Editing a nanobody against NinB

The target was the NinB protein from Dyadobacter, possibly a single domain of it: MEQTFIIANEQVRKNAMSALMDAPIGSGVSFTKKKKTRQQEKYLHVIINIICKHNGADPDDLKDDIKIPILGFTEHTHNGNTYVRVKSSKHISDDQYGKLIDAALIVADFLNIKIHPPSYYGYQFHDPRS

The starting binder was this nanobody, numbered sequentially along its chain like the target: QVQLVESGGGLVQAGGSLRLSCAASGIDFGKYAFAWYRQDPGKQRALVARIFYAGLRTYDDSVKGRFTISRDNAKNTVHLQMNSLKPEDTAVYYCNAYELLSENDYWGQGTQVTVSS

All structures and binding outcomes described here came from computation, and none was measured.

The first mutant changed D to E at position 105, in the binder's CDR3, and was predicted to be advantageous compared with the starting design. Glutamate keeps the negative charge of aspartate and carries it one carbon farther from the backbone. Neither residue made a steady contact with the target, and the only change at the interface was that framework residue A74 lost touch with the target's T82. The contacts therefore did not explain the gain. This mutant became the baseline, the best design so far and the one on which further edits were made and judged.

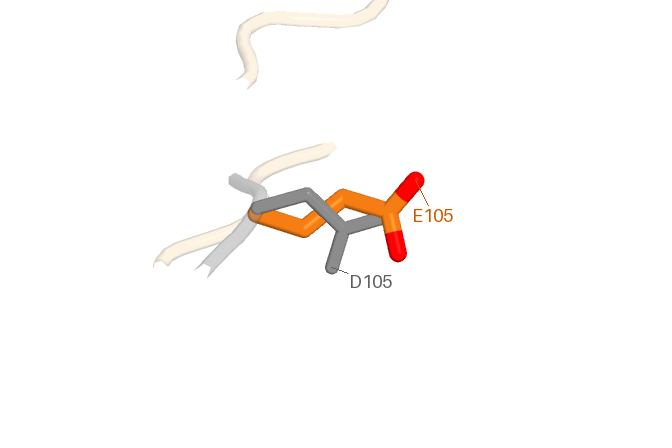
D to E at binder position 105, with the old side chain gray and the new one orange; target residues, blue in the close-ups, are too distant to be drawn here. These views use one predicted model apiece and draw its polar contacts as dashes; the text follows the consensus of the predictions, so the two can differ.

Two CDR2 edits came next, F to R at position 52 and L to K at position 56, and the pair was predicted to be severely damaging. The mutant could not be placed on the target with confidence. In the baseline, F52 lay against the target's D65, V107 and F110, while L56 made a backbone hydrogen bond to D65. Positive charges might seem a good match for an aspartate, but V107 and F110 are hydrophobic, and trading an aromatic ring for arginine may have spoiled that fit. The share due to each edit was unknown, and both were dropped.

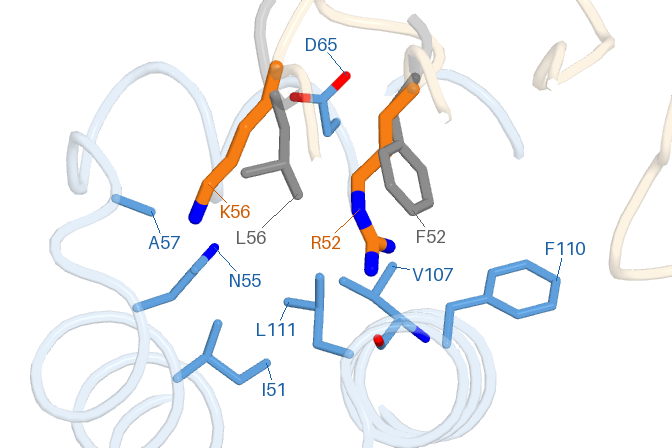
F to R at position 52 and L to K at position 56, laid onto the earlier design's pose near target residues D65, V107, F110 and L111.

Combining A to V at position 54 in CDR2 with L to M at position 100 in CDR3 was predicted to be tolerated, with about the same result as the baseline. A54 had touched the target's D64 and hydrogen-bonded to D65 through the backbone. V54 kept both interactions and also rested against D65 and I68. L100 had contacted the target's A103 and I106, whereas M100 contacted I106 and V107. Both replacements were nonpolar, and methionine seemed able to settle on the same hydrophobic patch in a different way. With no net gain, the baseline stayed as it was.

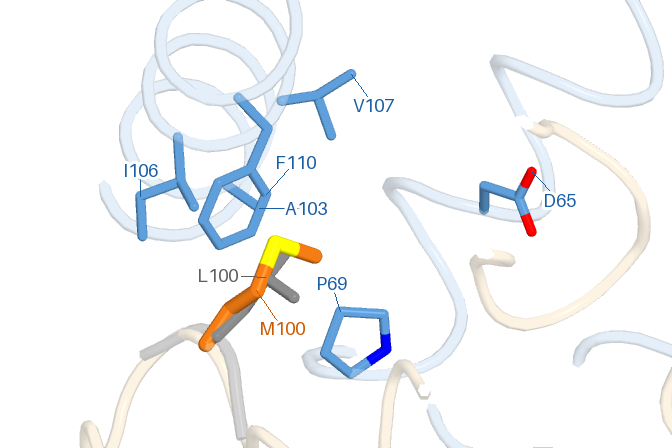
L to M at position 100, with target residues including A103, I106, V107 and F110.

On its own, L to T at position 100 was predicted to be damaging. T100 touched the same target residues as leucine, A103 and I106, so the loss could not be read from its partners. Threonine is shorter than leucine or methionine and carries a hydroxyl group, so it probably covered this greasy surface less well. The baseline kept L100.

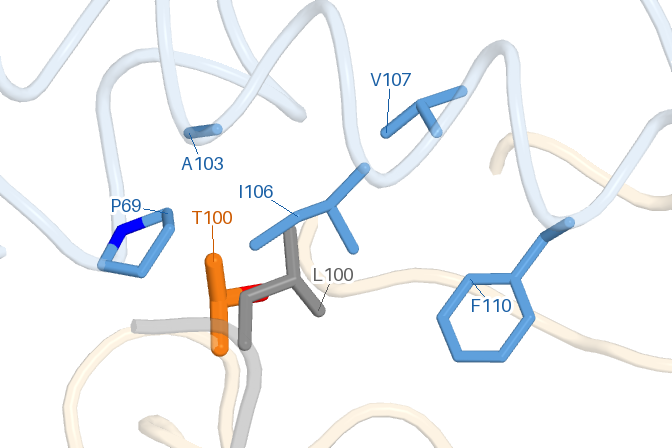
L to T at position 100, with target residues including A103, I106 and V107.

The prediction for Y to D at position 53 together with A to K at position 54 was strongly damaging, and no reliable binding arrangement emerged. Binder Y53 had rested on the target's D65, I68 and P69, and both edited residues had made backbone hydrogen bonds to D65. An aspartate at 53 would put a negative charge beside D65 and remove the ring that covered I68 and P69. Lysine would also need much more room than A54. Either could have contributed, and neither was kept.

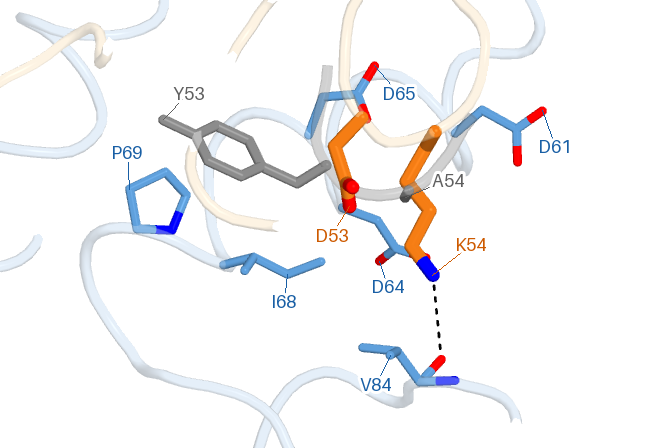
Y to D at position 53 and A to K at position 54, near target residues D64, D65, I68 and P69.

A mutant carrying L to H at position 56 and L to E at position 100 was predicted to be highly damaging. Its position on the target was uncertain, so there were no new contacts to inspect. L56 had supplied a backbone hydrogen bond to the target's D65, and L100 had covered A103 and I106. A charged glutamate is costly to bury against such nonpolar residues, which would agree with the threonine result, although the histidine could not be cleared. The baseline was unchanged.

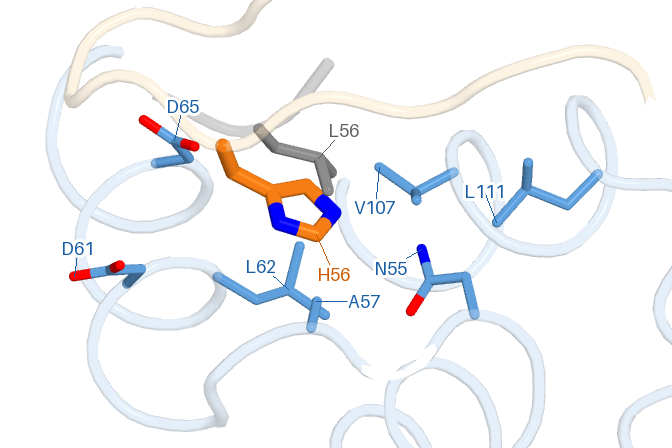
L to H at position 56, with target residues including D61, L62, D65 and L111.

Changing Y to R at position 53 and L to F at position 101 was predicted to be very damaging, leaving no dependable model of the complex. In the baseline, CDR3 residue L101 nestled among the target's I70, K99, D102 and A103. Phenylalanine is also hydrophobic, but its broad, rigid ring may not have fitted there. Arginine, meanwhile, put a charge where Y53 had covered the target's I68 and P69. The two effects could not be separated, and the mutant was discarded.

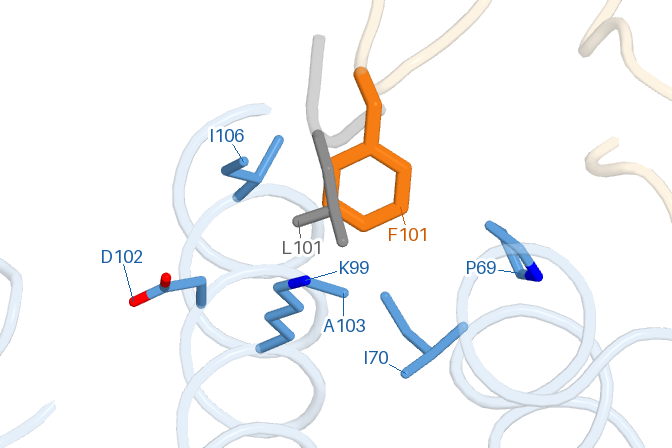
L to F at position 101, with target residues including I70, K99, D102 and A103.

L to P at position 56 was then paired with L to R at position 101, a combination predicted to be severely damaging. Again the binder found no convincing placement. Proline lacks a backbone NH and restricts the shape of a loop, so it may have disrupted the hydrogen bond from position 56 to the target's D65. Arginine at 101 could in principle pair with the target's D102, but it would also bring a bulky positive group close to K99 and the nonpolar I70. Both leucines stayed in the baseline.

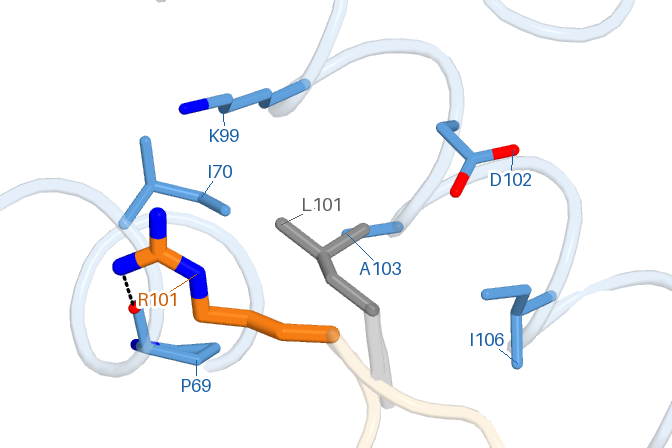
L to R at position 101, with target residues including I70, K99, D102 and I106.

For A to V at position 33 in CDR1 plus G to H at position 55 in CDR2, the prediction was strongly advantageous. Position 33 had no steady target contact before or after. G55 had only grazed the target's D65, whereas H55 lay against D61 and D64, hydrogen-bonded to D64 and made a backbone hydrogen bond to D65. Histidine can donate hydrogen bonds to carboxylates, which suits this acidic stretch of helix.

Elsewhere, binder N73 gained contact and a hydrogen bond with the target's E75, and binder E103 formed a salt bridge with the target's R129, while A54 lost its contact with D64. H55 offered the more direct explanation for the gain, but V33 might have helped by shaping the loops, and neither was tested alone. Both edits entered the baseline.

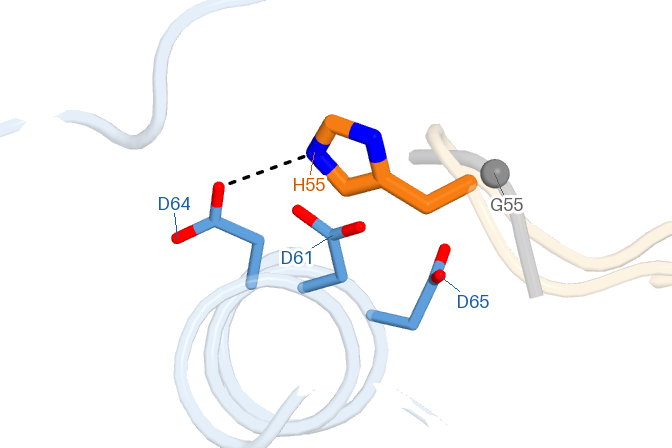
G to H at position 55, with target residues D61, D64 and D65.

The next mutant had G to L at position 30 and L to G at position 56, and it was predicted to be heavily damaging. G30, in CDR1, had just brushed the target's I68 and F73, and L30 now sat against F73. G56 preserved the backbone hydrogen bond to the target's D65, but binder N73 lost its interactions with E75. Glycine at 56 may have loosened CDR2, or leucine at 30 may have shifted the binder. A new hydrophobic contact was no guarantee of a better design, and neither edit was retained.

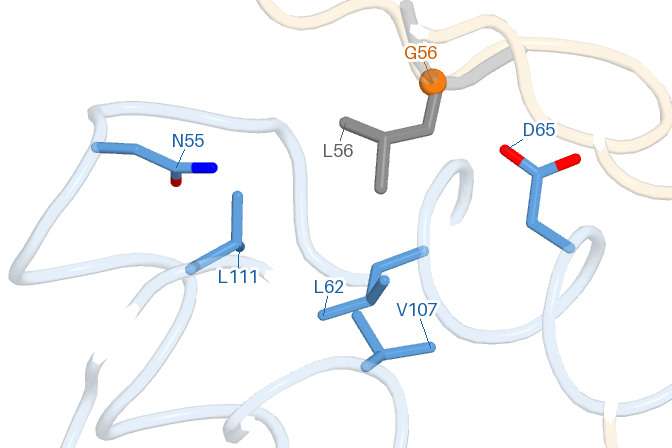
L to G at position 56, with target residues including L62, D65, V107 and L111.

F to Y at position 52 with T to D at position 58, both in CDR2, was predicted to be advantageous. Y52 kept the phenylalanine's contacts with the target's D65, V107 and F110, preserving the ring while adding a hydroxyl. D58 touched the target's L111, as threonine had. The visible gain was at the unedited binder residue L56, which now leaned on the target's D61, L62 and D65. The pair may have seated the loop more snugly, though neither edit could be credited alone. This mutant became the baseline.

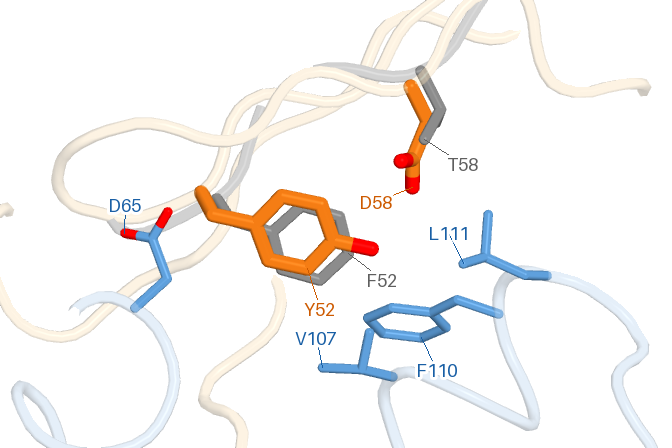
F to Y at position 52 and T to D at position 58, with target residues D65, V107, F110 and L111.

A single edit, Y to I at position 53, was predicted to be damaging. Isoleucine kept the backbone hydrogen bond to the target's D65 and still covered I68 and P69, but it no longer rested against D65. Binder L56 gained a contact with the target's A57, while N73 lost its hold on E75. Hydrophobic character alone was apparently not enough at this position, and Y53 stayed.

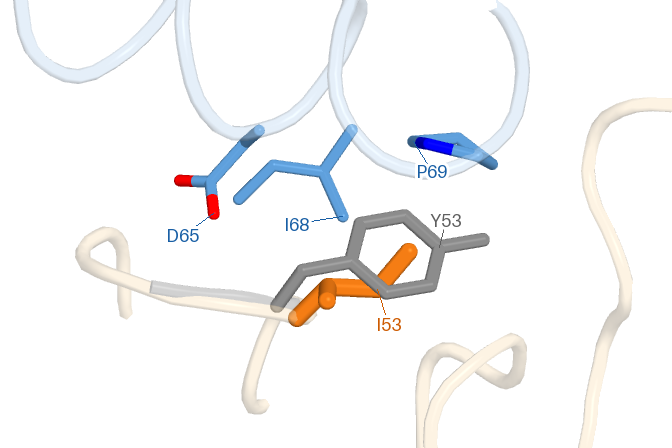
Y to I at position 53, with target residues D65, I68 and P69.

Y to V at position 53 was predicted to be tolerated, coming out roughly level with the baseline. Valine touched the target's D65, I68 and P69 as tyrosine had, but without the backbone hydrogen bond. Other binder residues gained contacts, H55 with the target's D65, L56 with A57 and L100 with P69, so the smaller side chain may have let the loops close in and compensate. The link between binder N73 and target E75 vanished here too, which meant its loss alone could not explain the isoleucine result. The baseline kept its tyrosine.

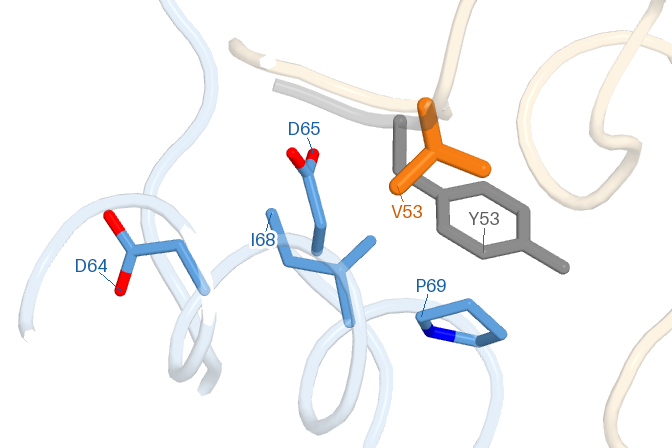
Y to V at position 53, with target residues D64, D65, I68 and P69.

Introducing Y to N at position 53 alongside L to D at position 56 was predicted to be severely damaging, and the model gave no trustworthy arrangement for the complex. Baseline L56 lay on the target's D61, L62 and D65, so an aspartate there would face like charges and give up the nonpolar contact with L62. The polar asparagine would also be a poor substitute for Y53 over I68 and P69. Both were plausible causes, and both edits were rejected.

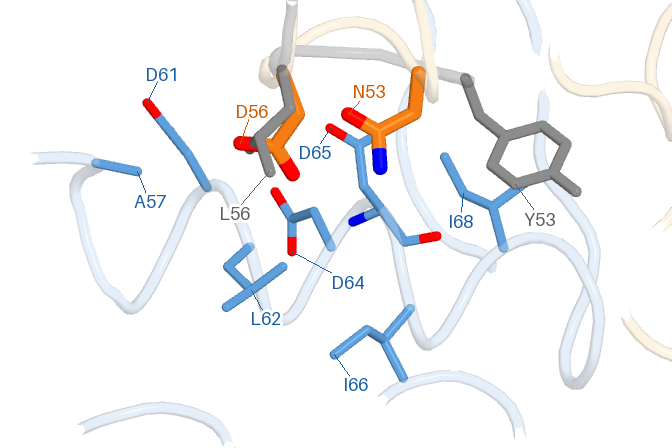
Y to N at position 53 and L to D at position 56, laid onto the earlier design's pose near target residues D61, L62, D65 and I68.

With Y to W at position 53, the predicted effect was damaging. Tryptophan kept all of tyrosine's interactions and also reached the target's I66, while binder L100 gained contact with P69. However, Y52 came away from the target's D65, and H55 lost both its contact and its hydrogen bond with D64. The larger ring seemed to win surface for itself by displacing its neighbors. Y53 was retained.

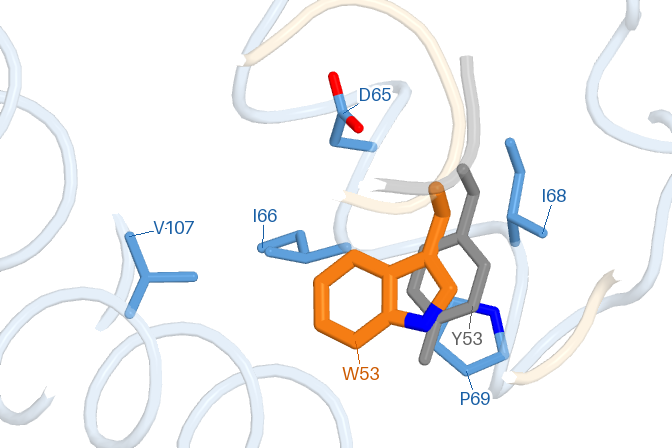
Y to W at position 53, with target residues including D65, I66, I68 and P69.

Changing A to Q at position 54 was predicted to be damaging. Glutamine preserved the alanine's backbone hydrogen bond to the target's D65 and extended to V84, but binder L56 lost its close fit against D61, L62 and D65. The long side chain may have nudged CDR2 away from the helix, something the more compact valine had shown no sign of in an earlier double mutant. The baseline kept A54.

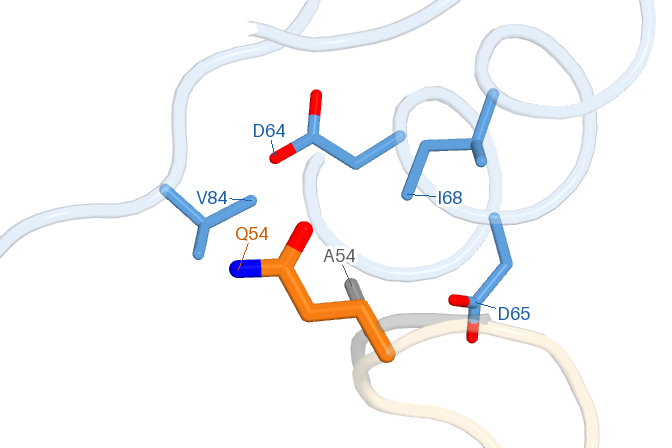
A to Q at position 54, with target residues D64, D65, I68 and V84.

The best design overall carried A to V at position 33, F to Y at position 52, G to H at position 55, T to D at position 58 and D to E at position 105. Together these edits were predicted to be highly advantageous over the start, and the interface was modelled with confidence.

Its sequence was: QVQLVESGGGLVQAGGSLRLSCAASGIDFGKYVFAWYRQDPGKQRALVARIYYAHLRDYDDSVKGRFTISRDNAKNTVHLQMNSLKPEDTAVYYCNAYELLSENEYWGQGTQVTVSS

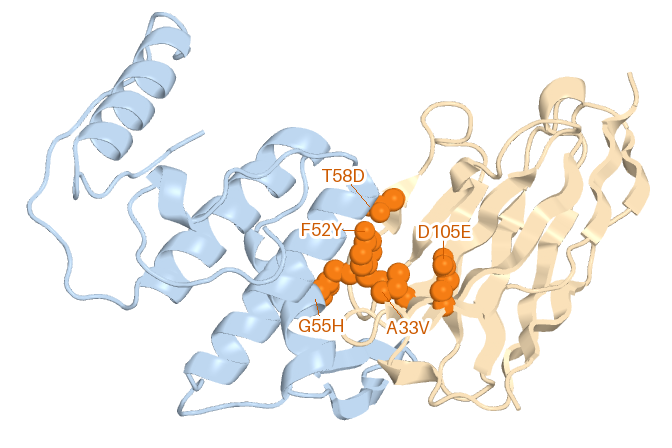
The final complex, with the target pale blue, the binder pale orange and the side chains that differ from the start as orange spheres.

For this target, the predictions favored a CDR2 that lay closely along the acidic helix, with binder positions 53 to 56 making backbone hydrogen bonds to the target's D65. They favored an aromatic residue at 52 over the target's V107 and F110, and tyrosine at 53 over I68 and P69, where valine was tolerated but isoleucine and tryptophan were not. The preferred pattern continued with a small residue at 54, histidine at 55 to hydrogen-bond with the target's D64, and leucine at 56 against L62. In CDR3, the predictions favored a sizeable nonpolar side chain at 100 over the target's A103, I106 and F110, and leucine at 101 beside I70, K99 and A103. Around this core, binder R50 and Y98 rested on the target's F110, D58 touched L111, N73 hydrogen-bonded to E75, and E103 paired with R129.

The predictions disfavored a small polar residue at binder position 100 and larger side chains at 53 or 54 that gained contacts at their neighbors' expense. Every mutant that put a charged residue at 52, 53, 54, 56, 100 or 101, or that replaced L56 at all, fared much worse, although each carried two edits and the blame could not be divided. Even beside the target's acidic helix, the predictions favored close nonpolar contact and well-placed hydrogen bonds over simply adding positive charge.